The target was an EF-hand domain-containing protein. Its binding site was mostly helical, with exposed hydrophobic side chains among numerous acidic ones.

Target sequence: MEKKFKERYLDGEITFEEIDDYVDTWNNSDEPCSLREYLGLNAEEEDVWIEDSDEALQELLDRQKRGSL

Starting minibinder, 83 residues: SKRALIKDLLLRLRSTYRKMLKAGPVGRKEAIDRMKRIVKFFLKITASRKEAEEFVEKYKNDDEYALRLLMEIFEKYADILNQ

A model of the two together, with the target as the first chain:
Amino acid sequence: MEKKFKERYLDGEITFEEIDDYVDTWNNSDEPCSLREYLGLNAEEEDVWIEDSDEALQELLDRQKRGSL
Amino acid sequence: SKRALIKDLLLRLRSTYRKMLKAGPVGRKEAIDRMKRIVKFFLKITASRKEAEEFVEKYKNDDEYALRLLMEIFEKYADILNQ
């Protein structure tokens, strides 16, 4: 199973800005899955990304790395 | 799919446009700001990240032009929106 963007980001393997490279790849491929599925995002994360900003999505993901206390 | 995502974004844009038409001054401003954020995301998907950022810089203080662009988007993508 290949790691998706979210898992790679949370594992520290890539920067958040690389999300644009994933979007470009998805846009230029015949991928049958949704963009959300391709990135490994849940519905809340996608909604924040669409309705708010890249920065808000990044913050939401960053809170998952070690839990926010 | 890309077509399904585009339809979802268009439905969100139509929803905020309809809210703007019924809103008072505060609600109108909030609806327009939501529309601008969704248009930015829409351009990132349909054009490029660079064009989406250029939209923000050109239209952040020009609500009437942002609304004009929204109408052009609705006309251009009417077939997807009306399925």

The binder's first two helices lay against target Trp26, Leu35, Trp49 and Ile50, while its arginines and a lysine paired with target Asp20, Asp47, Glu51 and Asp54. At each step, a script made a substitution in the current lead, the best design up to that point. All structures and binding outcomes here were computed, and none was measured.

## Step 1: Leu9→Asn

Binder Leu9, in helix 1, rested against target Ile50. Replacing it with asparagine was expected to hurt binding badly, and the starting design remained the current lead. Asn9 only grazed Ile50, probably because a polar amide is a poor partner for a hydrocarbon side chain.

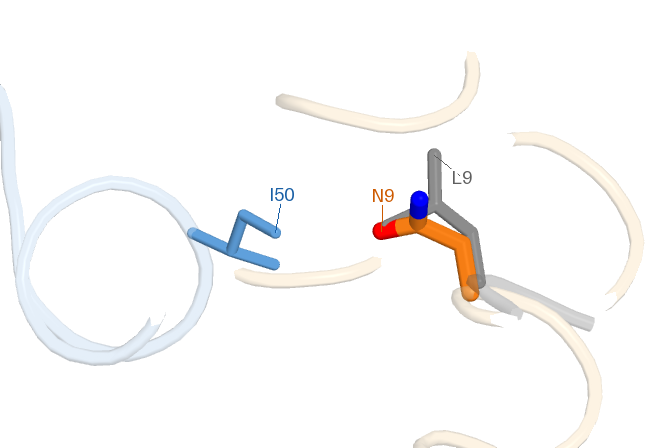
Leu9→Asn beside target Ile50, with the old side chain in gray, the new one in orange and the target residue in blue. The close-ups each come from a single predicted structure, whose polar contacts are dashed; the text follows the consensus of the predictions, so the two can differ.

## Step 2: Ile38→Val

In helix 2, binder Ile38 lay against target Glu51. Trimming it to valine was expected to make little difference, and the change was not kept. Val38 contacted target Ile50 instead, suggesting that a slightly smaller side chain with the same branching could serve about as well.

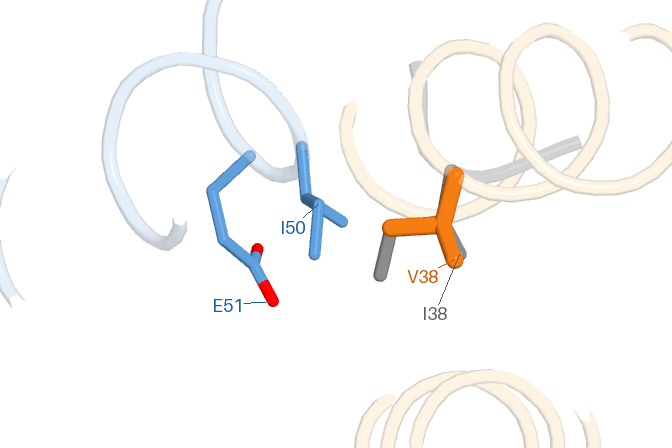
Ile38→Val with target Ile50 and Glu51.

## Step 3: Arg12→Asn

Binder Arg12 reached from helix 1 to form salt bridges with target Asp47 and Glu51, and also leaned on Ile50. Asparagine here was expected to hurt severely and was discarded. Asn12 scarcely reached Glu51, and binder Ile38 lost its contact with that residue. A new salt bridge from binder Lys44 to target Asp20 apparently could not make up for arginine's charge and length.

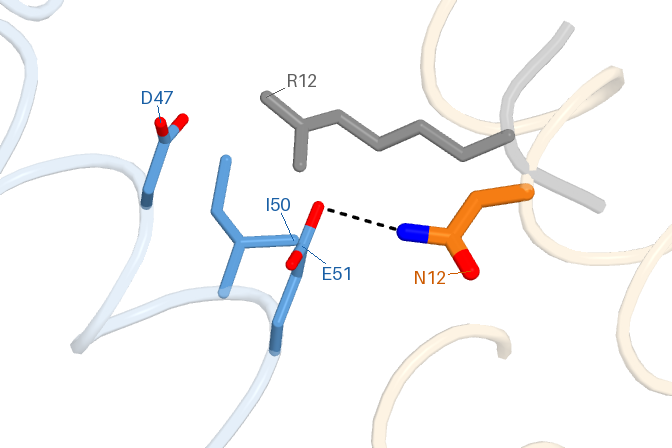
Arg12→Asn with target Asp47, Ile50 and Glu51.

## Step 4: Ser1→Phe

Ser1, at the binder's amino terminus, only brushed target Trp26, Pro32, Cys33 and Ser34. Phenylalanine was expected to hurt, so serine stayed. Phe1 did settle against Pro32, Cys33 and Ser34, which left the result unexplained by the contacts: added packing did not guarantee better predicted binding.

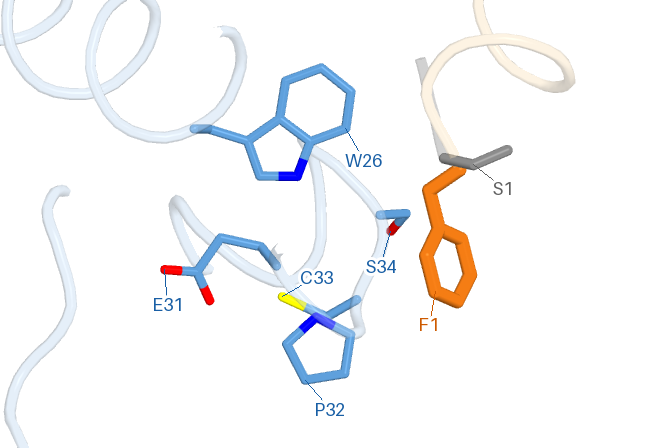
Ser1→Phe with target Trp26, Glu31, Pro32, Cys33 and Ser34.

## Step 5: Phe41→Asp

The ring of binder Phe41, in helix 2, sat against target Trp49 and Ile50. The switch to aspartate was expected to hurt greatly and was dropped. The variant could not be placed reliably on the target, so its contacts were unknown. A likely cause was the exchange of a large hydrophobic ring for a negative charge facing an already acidic surface.

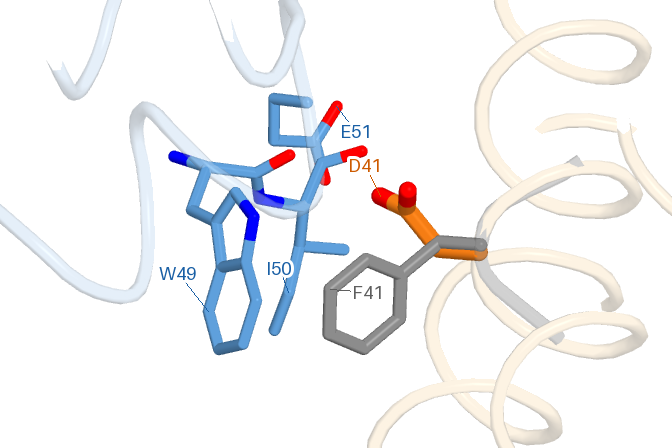
Phe41→Asp, with the variant laid onto the earlier design's pose, beside target Trp49, Ile50 and Glu51.

## Step 6: Phe55→Asn

Binder Phe55, in helix 3, had no lasting contact with the target. Substituting asparagine was expected to help, and this variant became the current lead. Asn55 did not engage the target either, so the contacts offered no explanation. An effect on the binder's own fold or surface was one possibility.

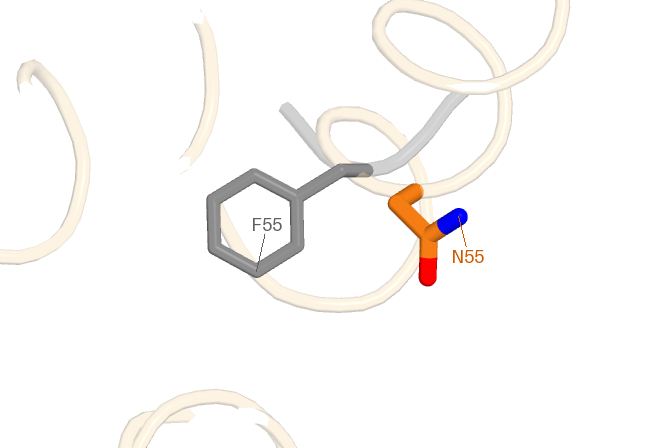
Phe55→Asn, with no target residue close enough to be drawn.

## Step 7: Leu9→Thr

In the current lead, now carrying Asn55, threonine replaced the Leu9 that touched target Ile50. This was expected to hurt considerably, and leucine was retained. Thr9 made no consistent contact with the target. Together with the asparagine result, this suggested that the position needed leucine's reach and nonpolar surface.

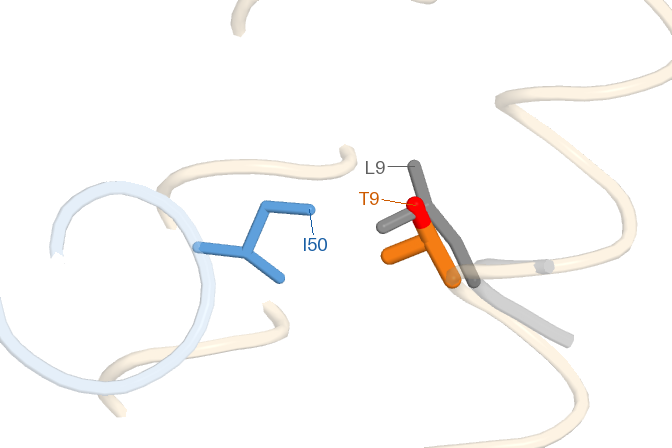
Leu9→Thr with target Ile50.

## Step 8: Phe41→Gly

Glycine took the place of binder Phe41, which lay on target Trp49 and Ile50. The substitution was expected to hurt badly and went no further. Gly41 had no stable hold on the target, although binder Ile45 now packed against target Leu35 and Trp49. Since glycine added no charge, loss of the ring seemed the problem it shared with aspartate. Its flexibility may also have loosened helix 2.

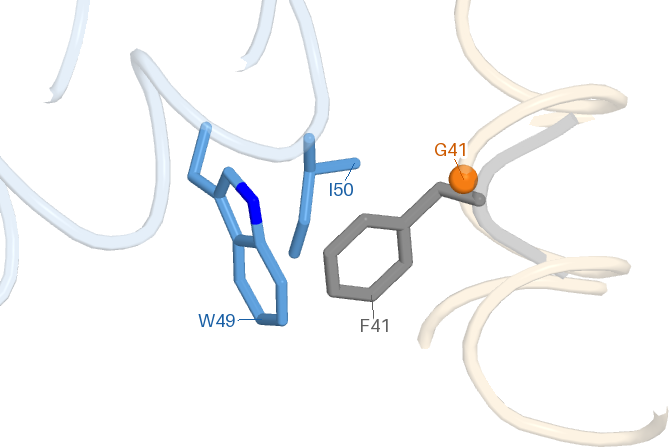
Phe41→Gly with target Trp49 and Ile50.

## Step 9: Leu69→Phe

Binder Leu69, in helix 4, had no lasting contact with the target. Phenylalanine here was expected to help, and it joined Asn55 in the current lead. Phe69 likewise made no steady contact, but the interface shifted elsewhere. Binder Lys44 gained a salt bridge to target Asp20 and packing against Trp49, while binder Arg49 traded its salt bridge with Asp20 for a hydrogen bond to that residue's backbone. The larger ring may have adjusted how the binder's helices sat together.

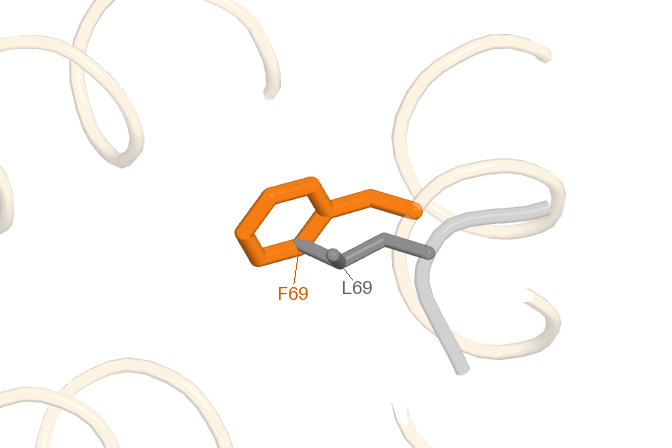
Leu69→Phe, with no target residue near enough to appear.

## Step 10: Lys2→Met

Binder Lys2, at the start of helix 1, lay along target Trp26 and Asn27 and hydrogen-bonded to Asn27. Methionine was expected to hurt and was not adopted. Met2 preserved the packing without the hydrogen bond, and the backbone hydrogen bond between binder Ile45 and Asn27 also disappeared. These polar losses probably outweighed the contact gained between binder Leu5 and Trp26.

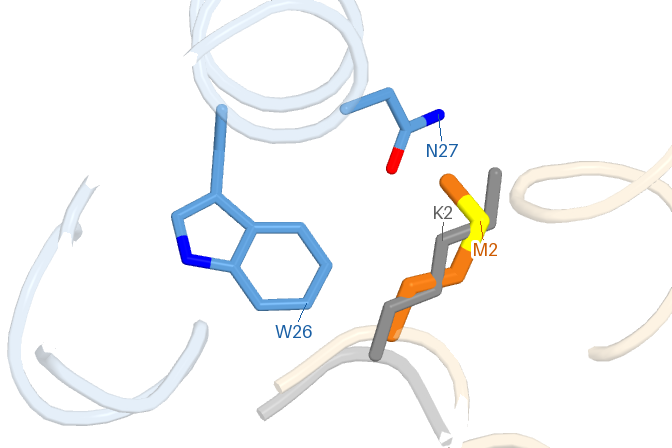
Lys2→Met with target Trp26 and Asn27.

## Step 11: Ile38→Met

By this stage binder Ile38 touched target Ile50 as well as Glu51. Changing it to methionine was expected to hurt severely, so isoleucine stayed. Met38 kept the same partners and binder Leu5 gained contact with target Trp26, but binder Arg37 and Lys44 stopped packing against target Glu51 and Trp49, respectively. The longer, unbranched chain may have disturbed the seating of helix 2.

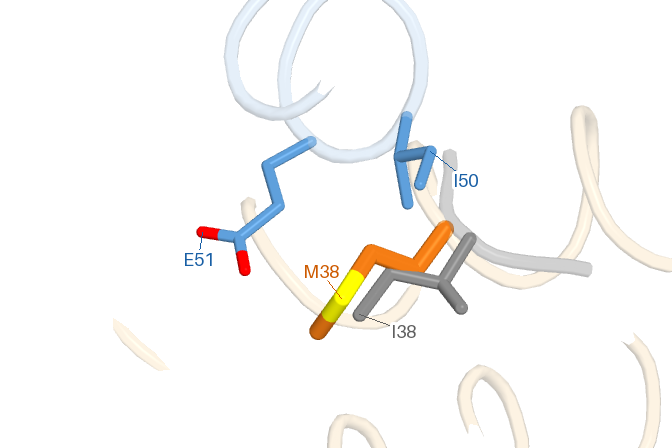
Ile38→Met with target Ile50 and Glu51.

## Step 12: Arg12→Asn

Asparagine again replaced binder Arg12, this time alongside Asn55 and Phe69. The arginine still paired with target Asp47 and Glu51 and rested on Ile50. As before, the change was expected to hurt greatly and was set aside. Asn12 hydrogen-bonded to Glu51, while binder Ile38 lost its packing there. A neutral hydrogen bond appeared to be a poor substitute for charge pairing.

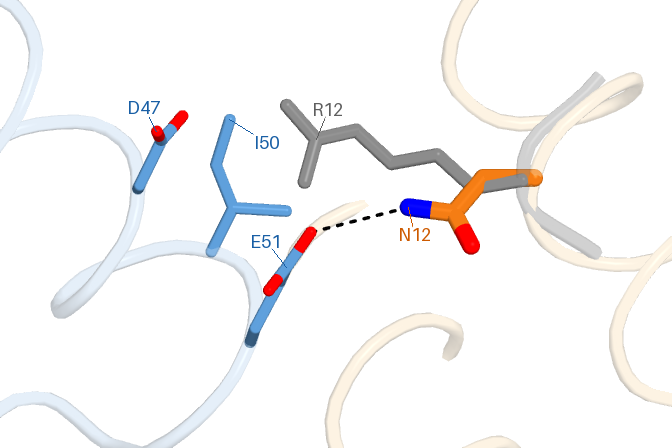
Arg12→Asn beside target Asp47, Ile50 and Glu51.

## Step 13: Ile38→Phe

Phenylalanine was substituted for binder Ile38, which adjoined target Ile50 and Glu51. It was expected to hurt by a wide margin, leaving the current lead unchanged. Phe38 held those contacts, and binder Lys44 gained a backbone hydrogen bond with target Asn27. However, binder Lys2 no longer packed against Asn27, nor binder Arg37 against Glu51. With valine tolerated and methionine not, the likeliest reading was a tight space suited to compact, beta-branched side chains.

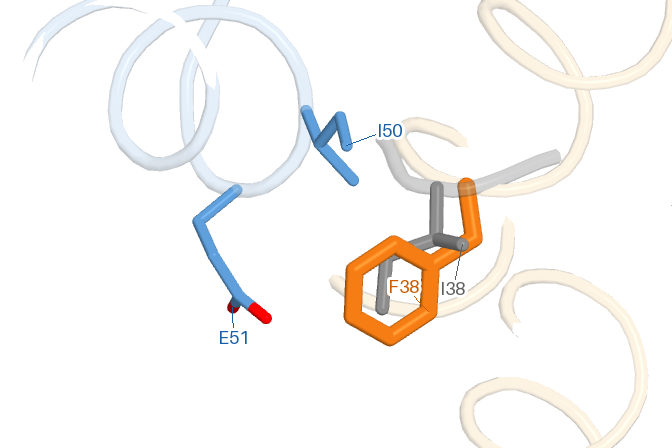
Ile38→Phe with target Ile50 and Glu51.

## Step 14: Ile45→Val

Binder Ile45, in helix 2, was linked to target Asn27 by a backbone hydrogen bond. Valine was expected to leave binding about the same and was not carried forward. Val45 only skimmed target Trp26, Asn27 and Leu35, and binder Lys2 lost its packing against Asn27. Binder Lys44 picked up a backbone hydrogen bond with Asn27, which may have compensated.

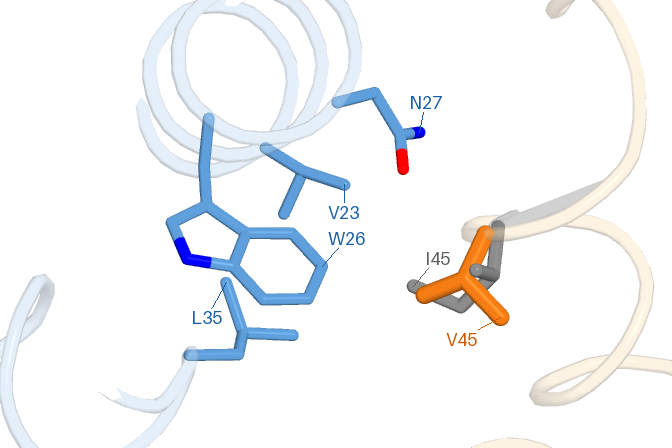
Ile45→Val with target Val23, Trp26, Asn27 and Leu35.

## Step 15: Arg37→Phe

Binder Arg37, in helix 2, stretched over target Glu51 and Asp52 and hydrogen-bonded to the backbone of Glu51. Phenylalanine in its place was expected to hurt badly and was rejected. Phe37 lay instead against target Ile50, Ser53 and Asp54. Packing shifted elsewhere too: binder Leu5, Arg12 and Phe41 gained contacts, while binder Lys2 left target Trp26 and binder Lys44 left target Trp49. The ring offered neither a hydrogen bond donor nor a positive charge, which this acidic stretch probably favored.

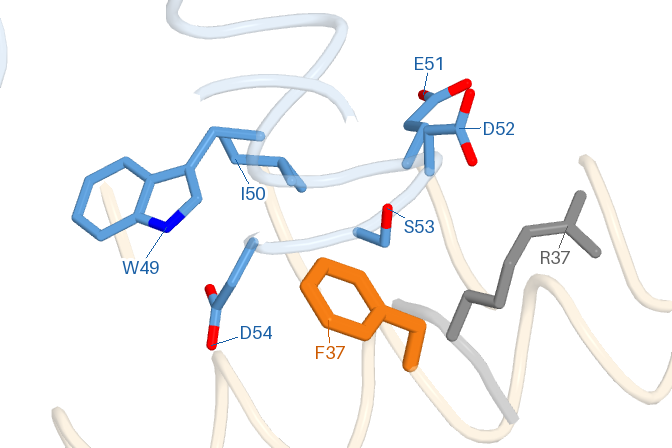
Arg37→Phe with target residues Trp49 through Asp54.

## Step 16: Arg12→Ile

Isoleucine replaced binder Arg12, the partner of target Asp47, Glu51 and Ile50. The substitution was expected to hurt, and arginine was kept. Ile12 made no persistent contact, even with the hydrophobic Ile50. Like asparagine, it presumably lacked the length and charge to engage the acidic side chains as arginine had.

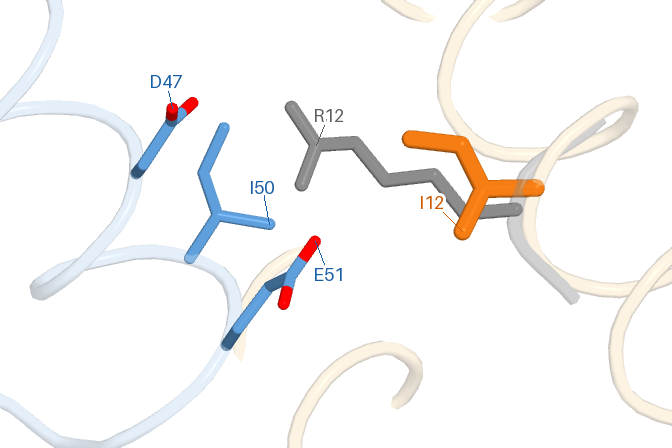
Arg12→Ile with target Asp47, Ile50 and Glu51.

## The final design and the target's preferences

The best design carried Phe55→Asn and Leu69→Phe, which together were expected to help binding greatly relative to the start.

Final sequence: SKRALIKDLLLRLRSTYRKMLKAGPVGRKEAIDRMKRIVKFFLKITASRKEAEENVEKYKNDDEYALRFLMEIFEKYADILNQ

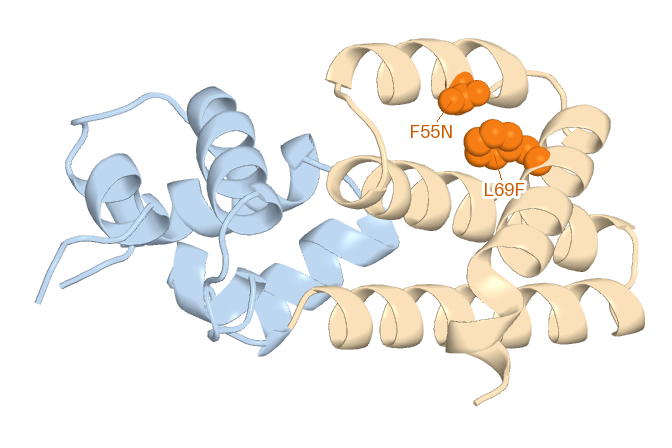
The whole final complex, with the target in pale blue, the binder in pale orange and the changed side chains, Asn55 and Phe69, as orange spheres.

Both gains arose at positions without steady target contact, for reasons that remained uncertain. No substitution tried at the interface improved on the residue already there.

The predictions favored a hydrophobic center, with the binder's aromatic Phe41 on target Trp49 and Ile50 and its aliphatic Leu9 on Ile50. Next to these, binder position 38 suited a compact isoleucine or valine, and position 45 also accepted either.

Around that center, they favored long, positively charged side chains able to donate hydrogen bonds: binder Arg12 for target Asp47 and Glu51, binder Arg37 for the Glu51 backbone, and binder Lys2 for target Asn27. In the final model, binder Arg34 also paired with target Glu51, binder Lys44 with target Asp20 and Asp54, and binder Arg49 with target Asp21 and Asp24, although these positions were never varied.

On the binder, the predictions argued against small or polar residues at positions 9 and 41, longer or bulkier ones at 38, phenylalanine at the amino terminus, and uncharged replacements for Lys2, Arg12 or Arg37.